Sequence edits in a minibinder against a bacterial GDSL family lipase

The target is a GDSL family lipase from bacteria.

Target sequence: MPEDAQSLALIGGQVSIEGAVSIEATADGVHPWRLPVAERELFEPSVVNKASMPAGVRLTFVSDTSSVTLQIVNSGVEPDPPWIFDLLVDGELHQRVAPPADVDRIDFTDLAPGEHRLELYLPSQYAPVVVRALLIDAGATVQGWQDERRRIVFYGSSITHCRHAAGPSETWPALVARQFDLHLTSLGYGGDCHMDPMVGRMIRDLPADFIGLKIGINMMGALSASDRSFRALAIGLIRTIRDGHPDTPLAVVSPICHPPNETTENAAGMTLEKMRQRLAEACDVLHAYGDNNLHYVDGLSVMGTDDVGLYVDGIHPSAEGYRFLAKGWAREVAPKLGLS

Starting binder sequence: MSKIEKIKELSKLDDIDEVYEKLKEIKEELEKDDDIEVILNKADTPIDDQAVEAIQFLIKYKKSGKQRLFWFIKIKNTDDPIELKDVELEKKN

Backbone model:
Amino acid sequence: MPEDAQSLALIGGQVSIEGAVSIEATADGVHPWRLPVAERELFEPSVVNKASMPAGVRLTFVSDTSSVTLQIVNSGVEPDPPWIFDLLVDGELHQRVAPPADVDRIDFTDLAPGEHRLELYLPSQYAPVVVRALLIDAGATVQGWQDERRRIVFYGSSITHCRHAAGPSETWPALVARQFDLHLTSLGYGGDCHMDPMVGRMIRDLPADFIGLKIGINMMGALSASDRSFRALAIGLIRTIRDGHPDTPLAVVSPICHPPNETTENAAGMTLEKMRQRLAEACDVLHAYGDNNLHYVDGLSVMGTDDVGLYVDGIHPSAEGYRFLAKGWAREVAPKLGLS
Amino acid sequence: MSKIEKIKELSKLDDIDEVYEKLKEIKEELEKDDDIEVILNKADTPIDDQAVEAIQFLIKYKKSGKQRLFWFIKIKNTDDPIELKDVELEKKN
């Protein structure tokens, strides 16, 4: 980036930080959060850790620049998985960059002439990202883009956080959102989707035109609920969300296939089969109480026993697996929400 | 010893990298049968909040559509033995 590049204001200017729940301004830069950071002590510490990672968060603006430089605070920690930054130009991937761990700048080059809508996706995980500066060509124009698209909020596990996606713009939530021309908020918390009450209150309070929940697998592994309490927690979560979203189309997707845990009880007496049944029962009961915009989808219809070859480690989808999951969601879930 | 028994015996090894190398050999032997495809992957991953090395060895039988998963798990930085899950899967209709 030339020394005469211009620095764009990250707050109060033409750049928008989309997909964050809150923004923390620090002496060193701007930290987007996927929870209300002023209230972070009300959330489980492990959820706070995952919410500090900017899955689905992107910097957006319109410009005729030929290059973009992002400057970040170098943490000195080797990311695992590697940090990957995606720049989209007019909704299409232009450049994907995986910088070395000790680098504090990321360069995107060779943008076509003319004005374009730019979306710079921050890494989905492994660590917080503190943005120090965003630079474009000296003399390039800059305009804000007001995103008027309908909003979707996803909540889920590591399989929504998408550790092994090809890049942050190719997590299955990001792929689905672009396919249906939606504004994305992705609340995937790797290892930390346990139907926490404070997460339910956050989703209640977020703007959303559609809500997708994909829940169960973290509670299977962490023994977060027995068969006695799992259904009750699901009903409680959904009713909390309904206090702020009484009529919003809402999908509950049960776990995708994980063969070792389908019928084998964990120490709390749960199986994935039982979790699917309890989520279906929860949706049925709530429907009987008048919730006609609540939809259960069997996660096995999205990614079932025939699809386990798409996992990298026997439980988490590969990059190809996440593209497959996005297609399955679009096929099985989107129509129930009125998305076509 | 059958190839299935050979796979199961690998969990007795201490070194997950040695398991992976031997599984590559078994994959080649199995795929000499045109009816068989083997998907073999290894990754470092967090499972149940523990850092593990996990191996997926998935045998797919093309004619029947049946599958068999051998899932090897080694918890990193421990003396714990390699765990093996052996699961048969049928084709979903």
């Amino acid at each position: 980036m030339p020394e005469d590049a211009q620095s764009l204001a990250l707050i109060g200017g033409q750049v928008s930080i989309e997909g964050a729940v809150s923004i923390e301004a620090t002496a060193d830069g701007v930290h987007p959060w996927r929870l209300p950071v002023a209230e972070r002590e009300l959330f489980e510490p492990s959820v706070v850790n995952k919410a500090s990672m900017p899955a689905g968060v992107r910097l957006t603006f319109v410009s005729d620049t030929s290059s973009v430089t992002l400057q970040i605070v170098n943490s000195g920690v080797e990311p695992d998985p590697p940090w990957i930054f995606d720049l989209l130009v007019d909704g299409e991937l232009h450049q994907r960059v995986a910088p070395p761990a000790d680098v504090d700048r990321i360069d995107f080059t060779d943008l076509a002439p003319g004005e374009h809508r730019l979306e710079l996706y921050l890494p989905s995980q492994y660590a917080p990202v503190v943005v120090r500066a965003l630079l474009i060509d000296a003399g390039a124009t800059v305009q804000g883009w007001q995103d008027e698209r309908r909003r979707i909020v996803f909540y889920g596990s590591s399989i929504t956080h998408c550790r092994h996606a090809a890049g942050p713009s190719e997590t299955w939530p990001a792929l689905v959102a672009r396919q249906f021309d939606l504004h994305l908020t992705s609340l995937g918390y790797g290892g930390d989707c346990h139907m926490d009450p404070m997460v339910g209150r956050m989703i209640r309070d977020l703007p959303a035109d559609f809500i997708g929940l994909k829940i169960g697998i973290n509670m299977m592994g962490a023994l977060s609920a027995s068969d006695r309490s799992f259904r009750a927690l699901a009903i409680g979560l959904i009713r909390t969300i309904r206090d702020g979203h009484p009529d919003t189309p809402l999908a509950v997707v049960s776990p995708i296939c994980h063969p070792p845990n389908e019928t084998t009880e964990n120490a709390a007496g749960m199986t994935l089969e039982k979790m699917r049944q309890r989520l279906a029962e929860a949706c049925d009961v709530l429907h009987a109480y008048g919730d006609n915009n609540l939809h259960y989808v069997d996660g096995l219809s999205v990614m079932g026993t025939d699809d386990v070859g798409l996992y990298v480690d026997g439980i988490h989808p590969s990059a190809e697996g996440y593209r497959f999951l996005a297609k399955g969601w679009a096929r099985e879930v989107a129509p129930k929400l009125g998305l076509s | 010893m059958s190839k299935i028994e050979k796979i199961k015996e690998l969990s007795k090894l201490d070194d997950i990298d040695e398991v992976y190398e031997k599984l590559k050999e078994i994959k080649e032997e199995l795929e000499k049968d045109d009816d068989i495809e083997v998907i073999l992957n290894k990754a470092d991953t967090p499972i149940d909040d523990q850092a593990v090395e996990a191996i997926q060895f998935l045998i797919k039988y093309k004619k029947s559509g049946k599958q068999r998963l051998f899932w090897f798990i080694k918890i990193k930085n421990t003396d714990d033995p390699i765990e093996l899950k052996d699961v048969e899967l049928e084709k979903k209709n």

All structures and outcomes described here are computational predictions, and none comes from an experiment.

(1) The first variant, D48Q, alters a binder loop residue that rests against Gly221 in a target helix. Set against the starting sequence, the initial working design, its predicted affinity comes out about even, and the edit is not kept. Gln48 touches both Gly221 and Ala222 of the target, but neither the longer reach nor the loss of charge seems to matter much.

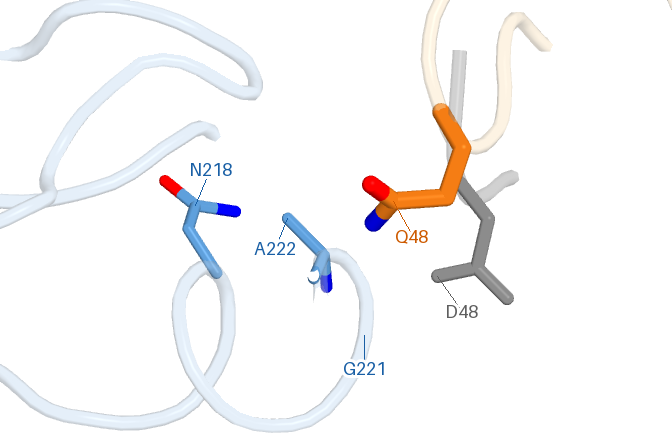
Close-up of D48Q with target Asn218, Gly221 and Ala222, showing the old side chain in gray, the new one in orange and target residues in blue. Here and below, any dashes link polar atoms that lie close in one sampled model; only those that persist from model to model count as bonds in the text.

(2) Q56L replaces a glutamine in the binder's second strand that hydrogen-bonds to the backbone of target Tyr311 and lies against target Gly314. Introducing it raises predicted affinity, and this variant becomes the working design. Leu56 gives up the hydrogen bond and retains the Gly314 contact. A glycine leaves the backbone exposed for close packing, and a nonpolar side chain may cover it at less cost than an amide that must shed water.

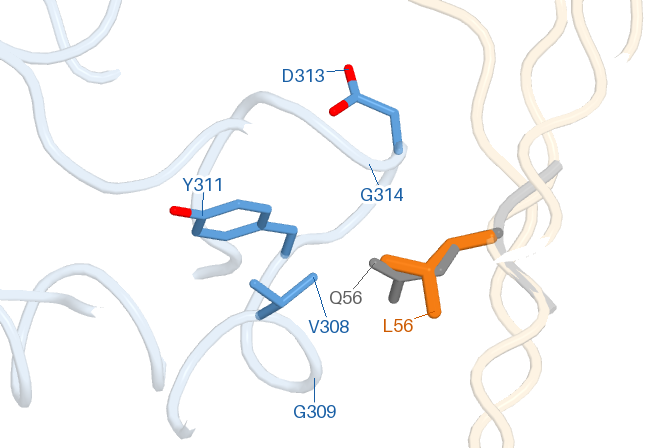
Close-up of Q56L with target Val308, Gly309, Tyr311, Asp313 and Gly314.

(3) L69G removes a third-strand side chain that lies against target Pro259 and Pro260. When introduced into the working design, it impairs predicted binding and is discarded. Gly69 makes no stable contact, and binder Trp71 rearranges, leaving target His258 for Pro259 and Val308 and moving its hydrogen bond from the Asp313 backbone to that of Gly314. The proline rings probably need nonpolar cover, and glycine may also loosen the strand.

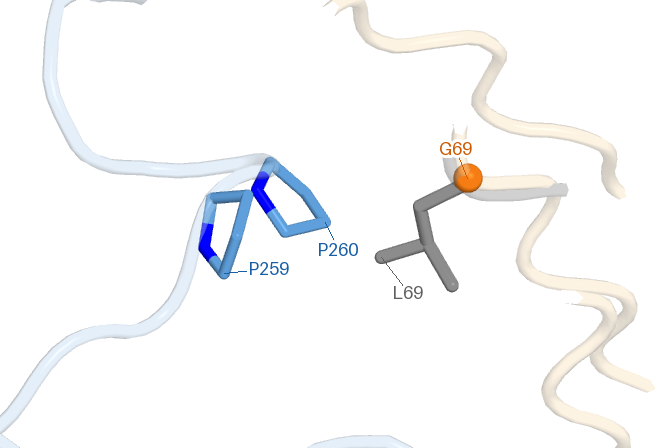
Close-up of L69G with target Pro259 and Pro260.

(4) D48N returns to the binder aspartate beside target Gly221, exchanging its carboxylate for an amide. The edit leaves modelled binding essentially unmoved and is not adopted. Asn48 retains the contact and adds a hydrogen bond to the Gly221 backbone, while binder Leu89 loses touch with target Thr305. The new bond may merely replace one to water.

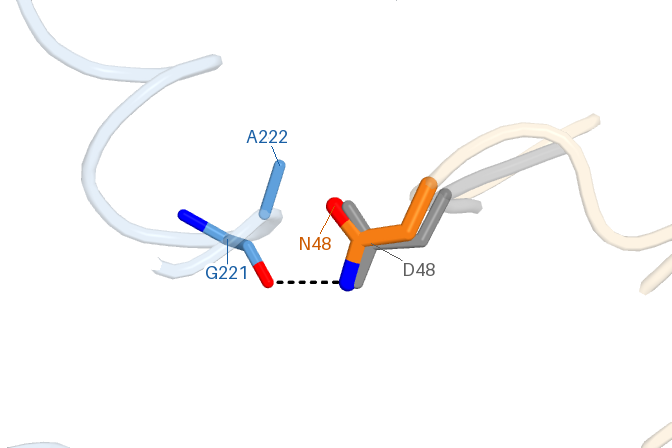
Close-up of D48N with target Gly221 and Ala222.

(5) I39V shortens a first-strand residue that sits on Gly309 in a target helix. Relative to the working design, the variant is predicted to be an equivalent binder, so Ile39 stays. Val39 still reaches Gly309, which suggests that the extra carbon of isoleucine contributes little.

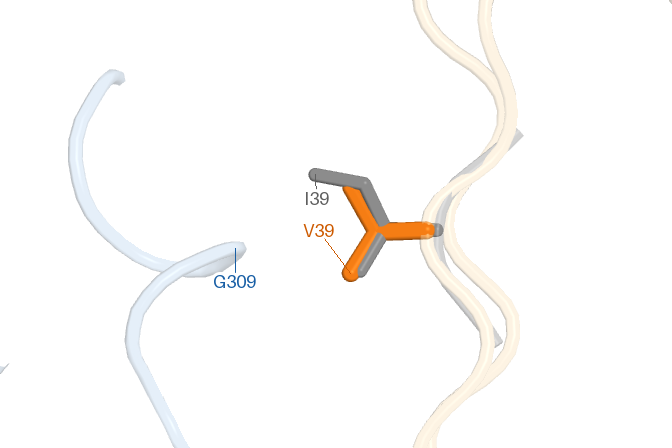
Close-up of I39V with target Gly309.

(6) K91G strips the side chain from a loop lysine near the binder's C-terminus, which contacts target Asp306. Given this edit, the binder is expected to bind much as before, and the lysine is retained. Gly91 only grazes Asp306. The backbone of binder Glu90 gains a hydrogen bond to target Thr305 as binder Leu89 loses contact with it. This end of the chain appears able to trade one contact for another.

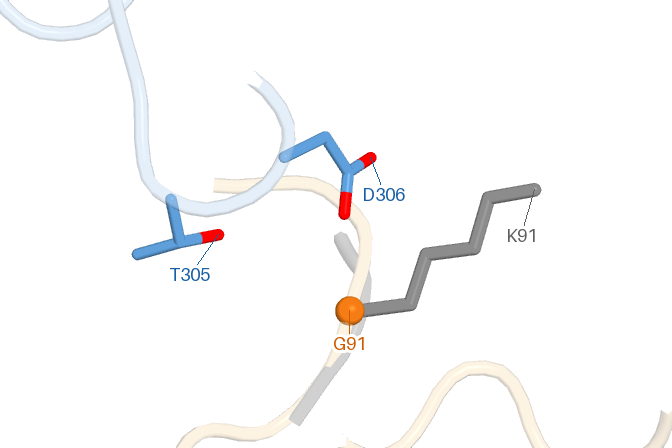
Close-up of K91G with target Thr305 and Asp306.

(7) A54V enlarges a second-strand residue whose methyl group meets Asp313 in a target loop. The variant's predicted affinity falls far behind that of the working design, and it is rejected. Val54 still touches Asp313, but binder Thr45 loses its hydrogen bond to target His316, binder Leu56 leaves target Gly314, and binder Asp49 moves away from target Asp192. The branched side chain probably lacks room and pushes the surrounding surfaces apart.

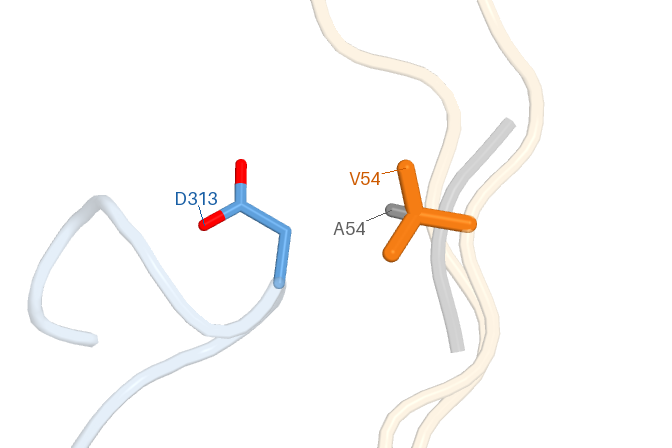
Close-up of A54V with target Asp313.

(8) L58V shortens another second-strand residue, this one packed against target Val308. Introducing it lowers predicted affinity, so Leu58 stays. Val58 scarcely reaches Val308. Binder Leu69 picks up that contact and binder Trp71 packs against target Asp313, but the Thr45 bond to target His316 and the Leu89 contact with target Thr305 disappear. Leucine's length seems necessary to close this hydrophobic gap.

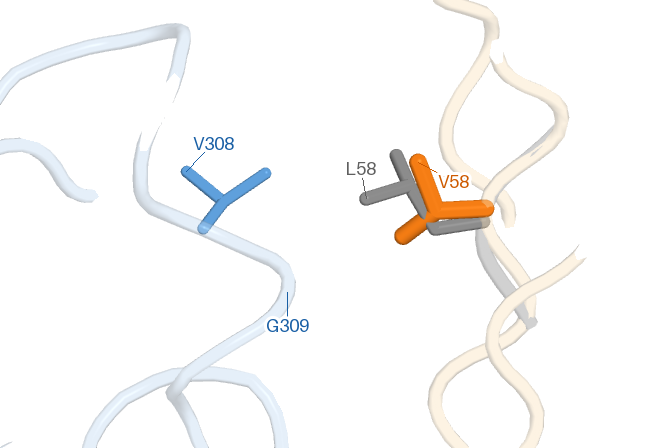
Close-up of L58V with target Val308 and Gly309.

(9) K85R exchanges a fourth-strand lysine, which lies on target Pro260, for another long cationic residue. In the working design it has no appreciable effect on computed binding and is not carried forward. Arg85 keeps the Pro260 contact, presumably because either side chain offers an aliphatic stem to the ring. Binder Leu89 again leaves target Thr305, a contact that appears dispensable.

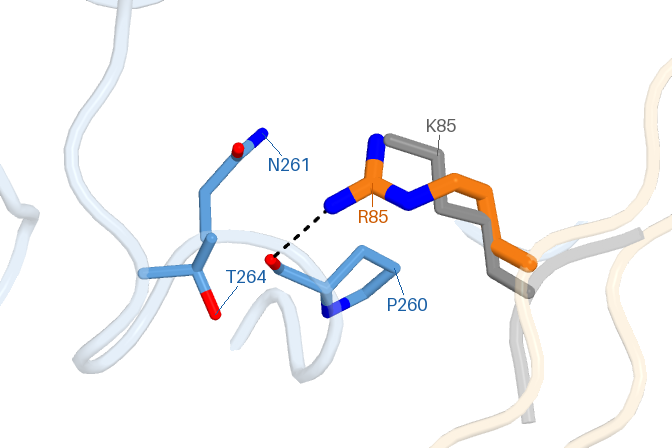
Close-up of K85R with target Pro260, Asn261 and Thr264.

(10) D48E/L89A lengthens the binder aspartate at target Gly221 and truncates a fourth-strand leucine that touches target Pro259 and Thr305. The pair impairs predicted binding, and neither edit is kept. Glu48 remains on Gly221, whereas Ala89 loses Pro259 and only brushes Thr305. Binder Lys85 also leaves target Pro260, although binder Trp71 gains packing against target Asp313. Reduced cover of the prolines is a plausible cause, given the earlier tolerance at position 48, but neither edit is tested alone.

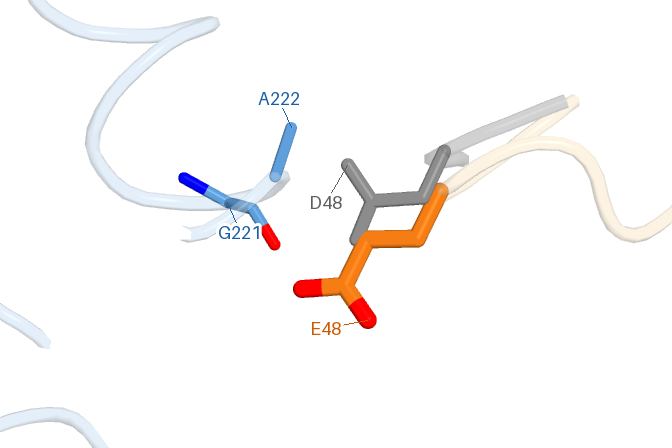
Close-up of D48E, from the D48E/L89A variant, with target Gly221 and Ala222.

(11) T45Y places an aromatic ring in the first strand, where threonine packs against target Asp313 and hydrogen-bonds to it and to target His316. The result is a predicted binder on a par with the working design, which keeps Thr45. Tyr45 forms neither bond but lies against target Asp313, Ile315 and His316, while binder Asp48 leaves target Gly221 and binder Asp49 draws away from target Asp192. Broader packing may roughly offset the lost hydrogen bonds.

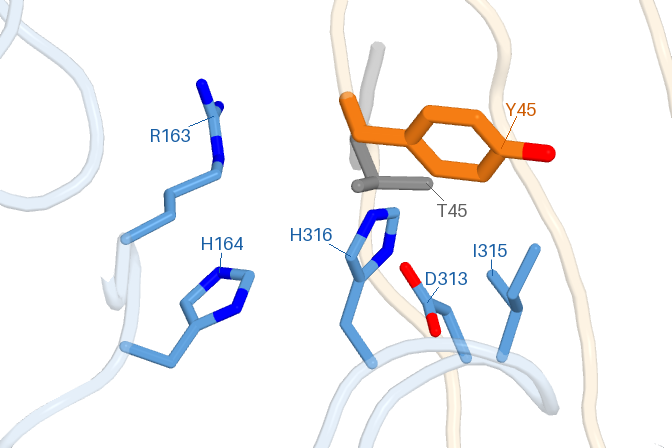
Close-up of T45Y with target Arg163, His164, Asp313, Ile315 and His316.

(12) P46E replaces a first-strand proline that contacts target Tyr126 and Arg163. With this edit the binder is expected to bind better, and the variant becomes the working design. Glu46 exchanges those contacts for a salt bridge with Lys50 in a target helix. Binder Thr45 gains a hydrogen bond to target His164, and binder Leu89 lets go of target Thr305. Charge pairing probably explains the gain, although removing proline may also free the backbone to settle.

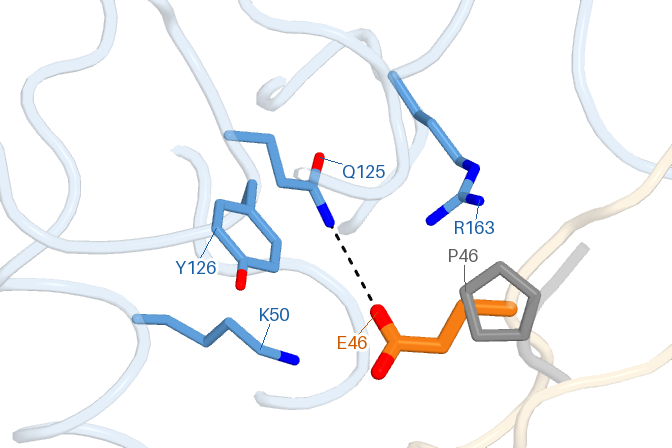
Close-up of P46E with target Lys50, Gln125, Tyr126 and Arg163.

(13) K42L makes a first-strand position hydrophobic where the lysine has only a glancing contact with target Val312. Its predicted affinity comes out far behind the working design, and the edit is dropped. The complex can no longer be modelled with confidence, so no new contacts can be assigned. So marginal an original contact does not explain the loss, which might instead involve the binder's own fold.

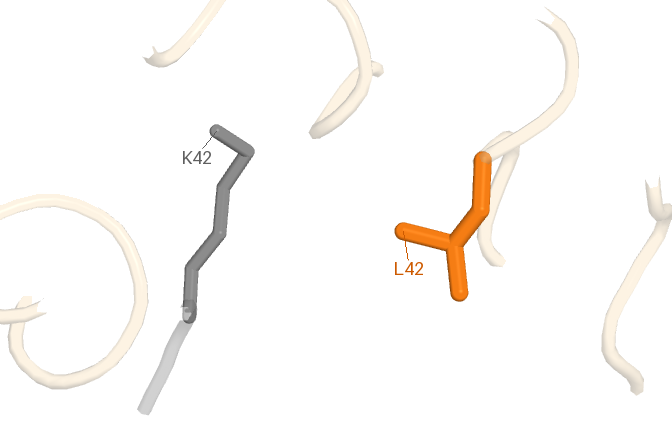
Close-up of K42L laid onto the earlier design's pose, with no target residue near enough to be drawn.

(14) D49N/L56M changes two binder residues. Asp49, in a loop, forms a salt bridge with target Lys50 but sits close to the like charge of target Asp192, while Leu56 rests on target Gly314. Introducing the pair raises predicted affinity, and both edits enter the working design. Asn49 hydrogen-bonds to both Lys50 and Asp192, and Met56 extends across target Gly309, Tyr311 and Gly314. Relief of charge repulsion and wider packing by a flexible nonpolar chain are both plausible contributors, and this variant cannot separate them.

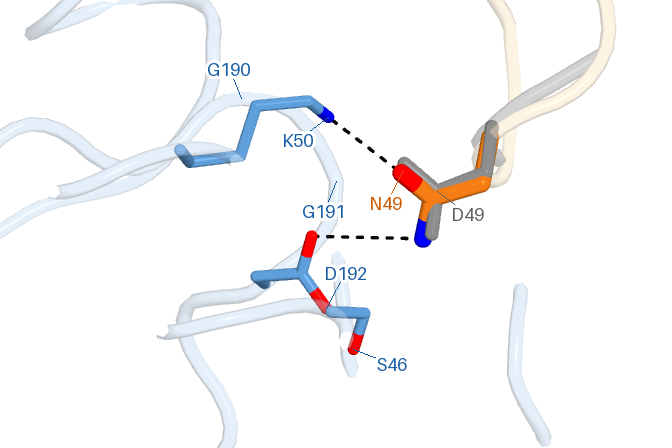
Close-up of D49N, from the D49N/L56M variant, with target Ser46, Lys50, Gly190, Gly191 and Asp192.

(15) D44N neutralizes a first-strand aspartate that lies at the edge of contact with target Asp80, Arg163 and His164. When introduced into the working design, it makes little difference to predicted binding and is not retained. Asn44 packs against Asp80 and hydrogen-bonds to it. As with D48N, an added hydrogen bond brings no evident benefit, perhaps because water serves the target residue equally well.

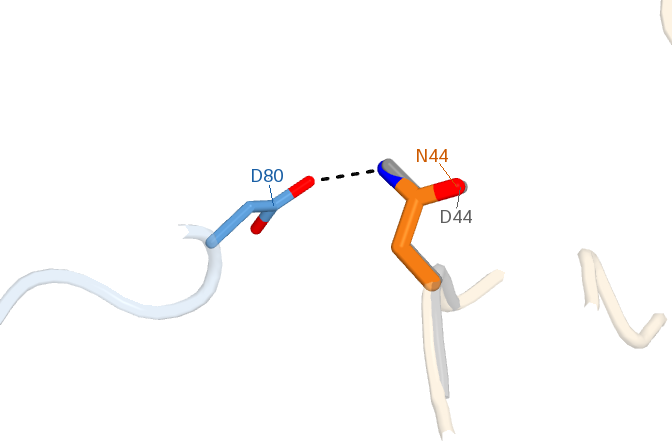
Close-up of D44N with target Asp80.

The best design overall is variant 14, which differs from the start by P46E/D49N/Q56M. It is predicted to bind far better than the starting binder, and its interface is modelled with confidence.

Final binder sequence: MSKIEKIKELSKLDDIDEVYEKLKEIKEELEKDDDIEVILNKADTEIDNQAVEAIMFLIKYKKSGKQRLFWFIKIKNTDDPIELKDVELEKKN

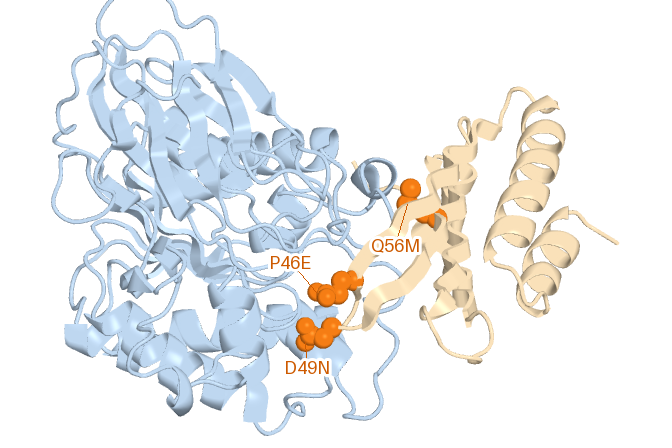
The whole final complex, with the target in pale blue, the binder in pale orange and the side chains that differ from the start as orange spheres.

The predictions favor a binder that fits closely along the target's Val308 to His316 segment and covers Pro259 and Pro260. On that segment, they favor a small alanine at binder position 54, a nonpolar leucine or methionine at 56 and a full-length leucine at 58. Binder Leu69, Trp71, Val87 and Leu89 supply nonpolar cover for the prolines, although Trp71 and Val87 are never varied and Leu89 changes only in a pair.

Around target Lys50 and Asp192, the predictions favor glutamate at binder position 46 to pair with the lysine. A neutral amide at 49 can bond to both residues, though its benefit is seen only together with Met56. Binder positions 39, 44, 45, 48, 85 and 91 tolerate the single edits tried, and an extra hydrogen bond at 44 or 48 brings no predicted gain. The modelled results argue against added bulk at 54, shorter side chains at 58 or 69, the D48E/L89A combination and leucine in place of Lys42.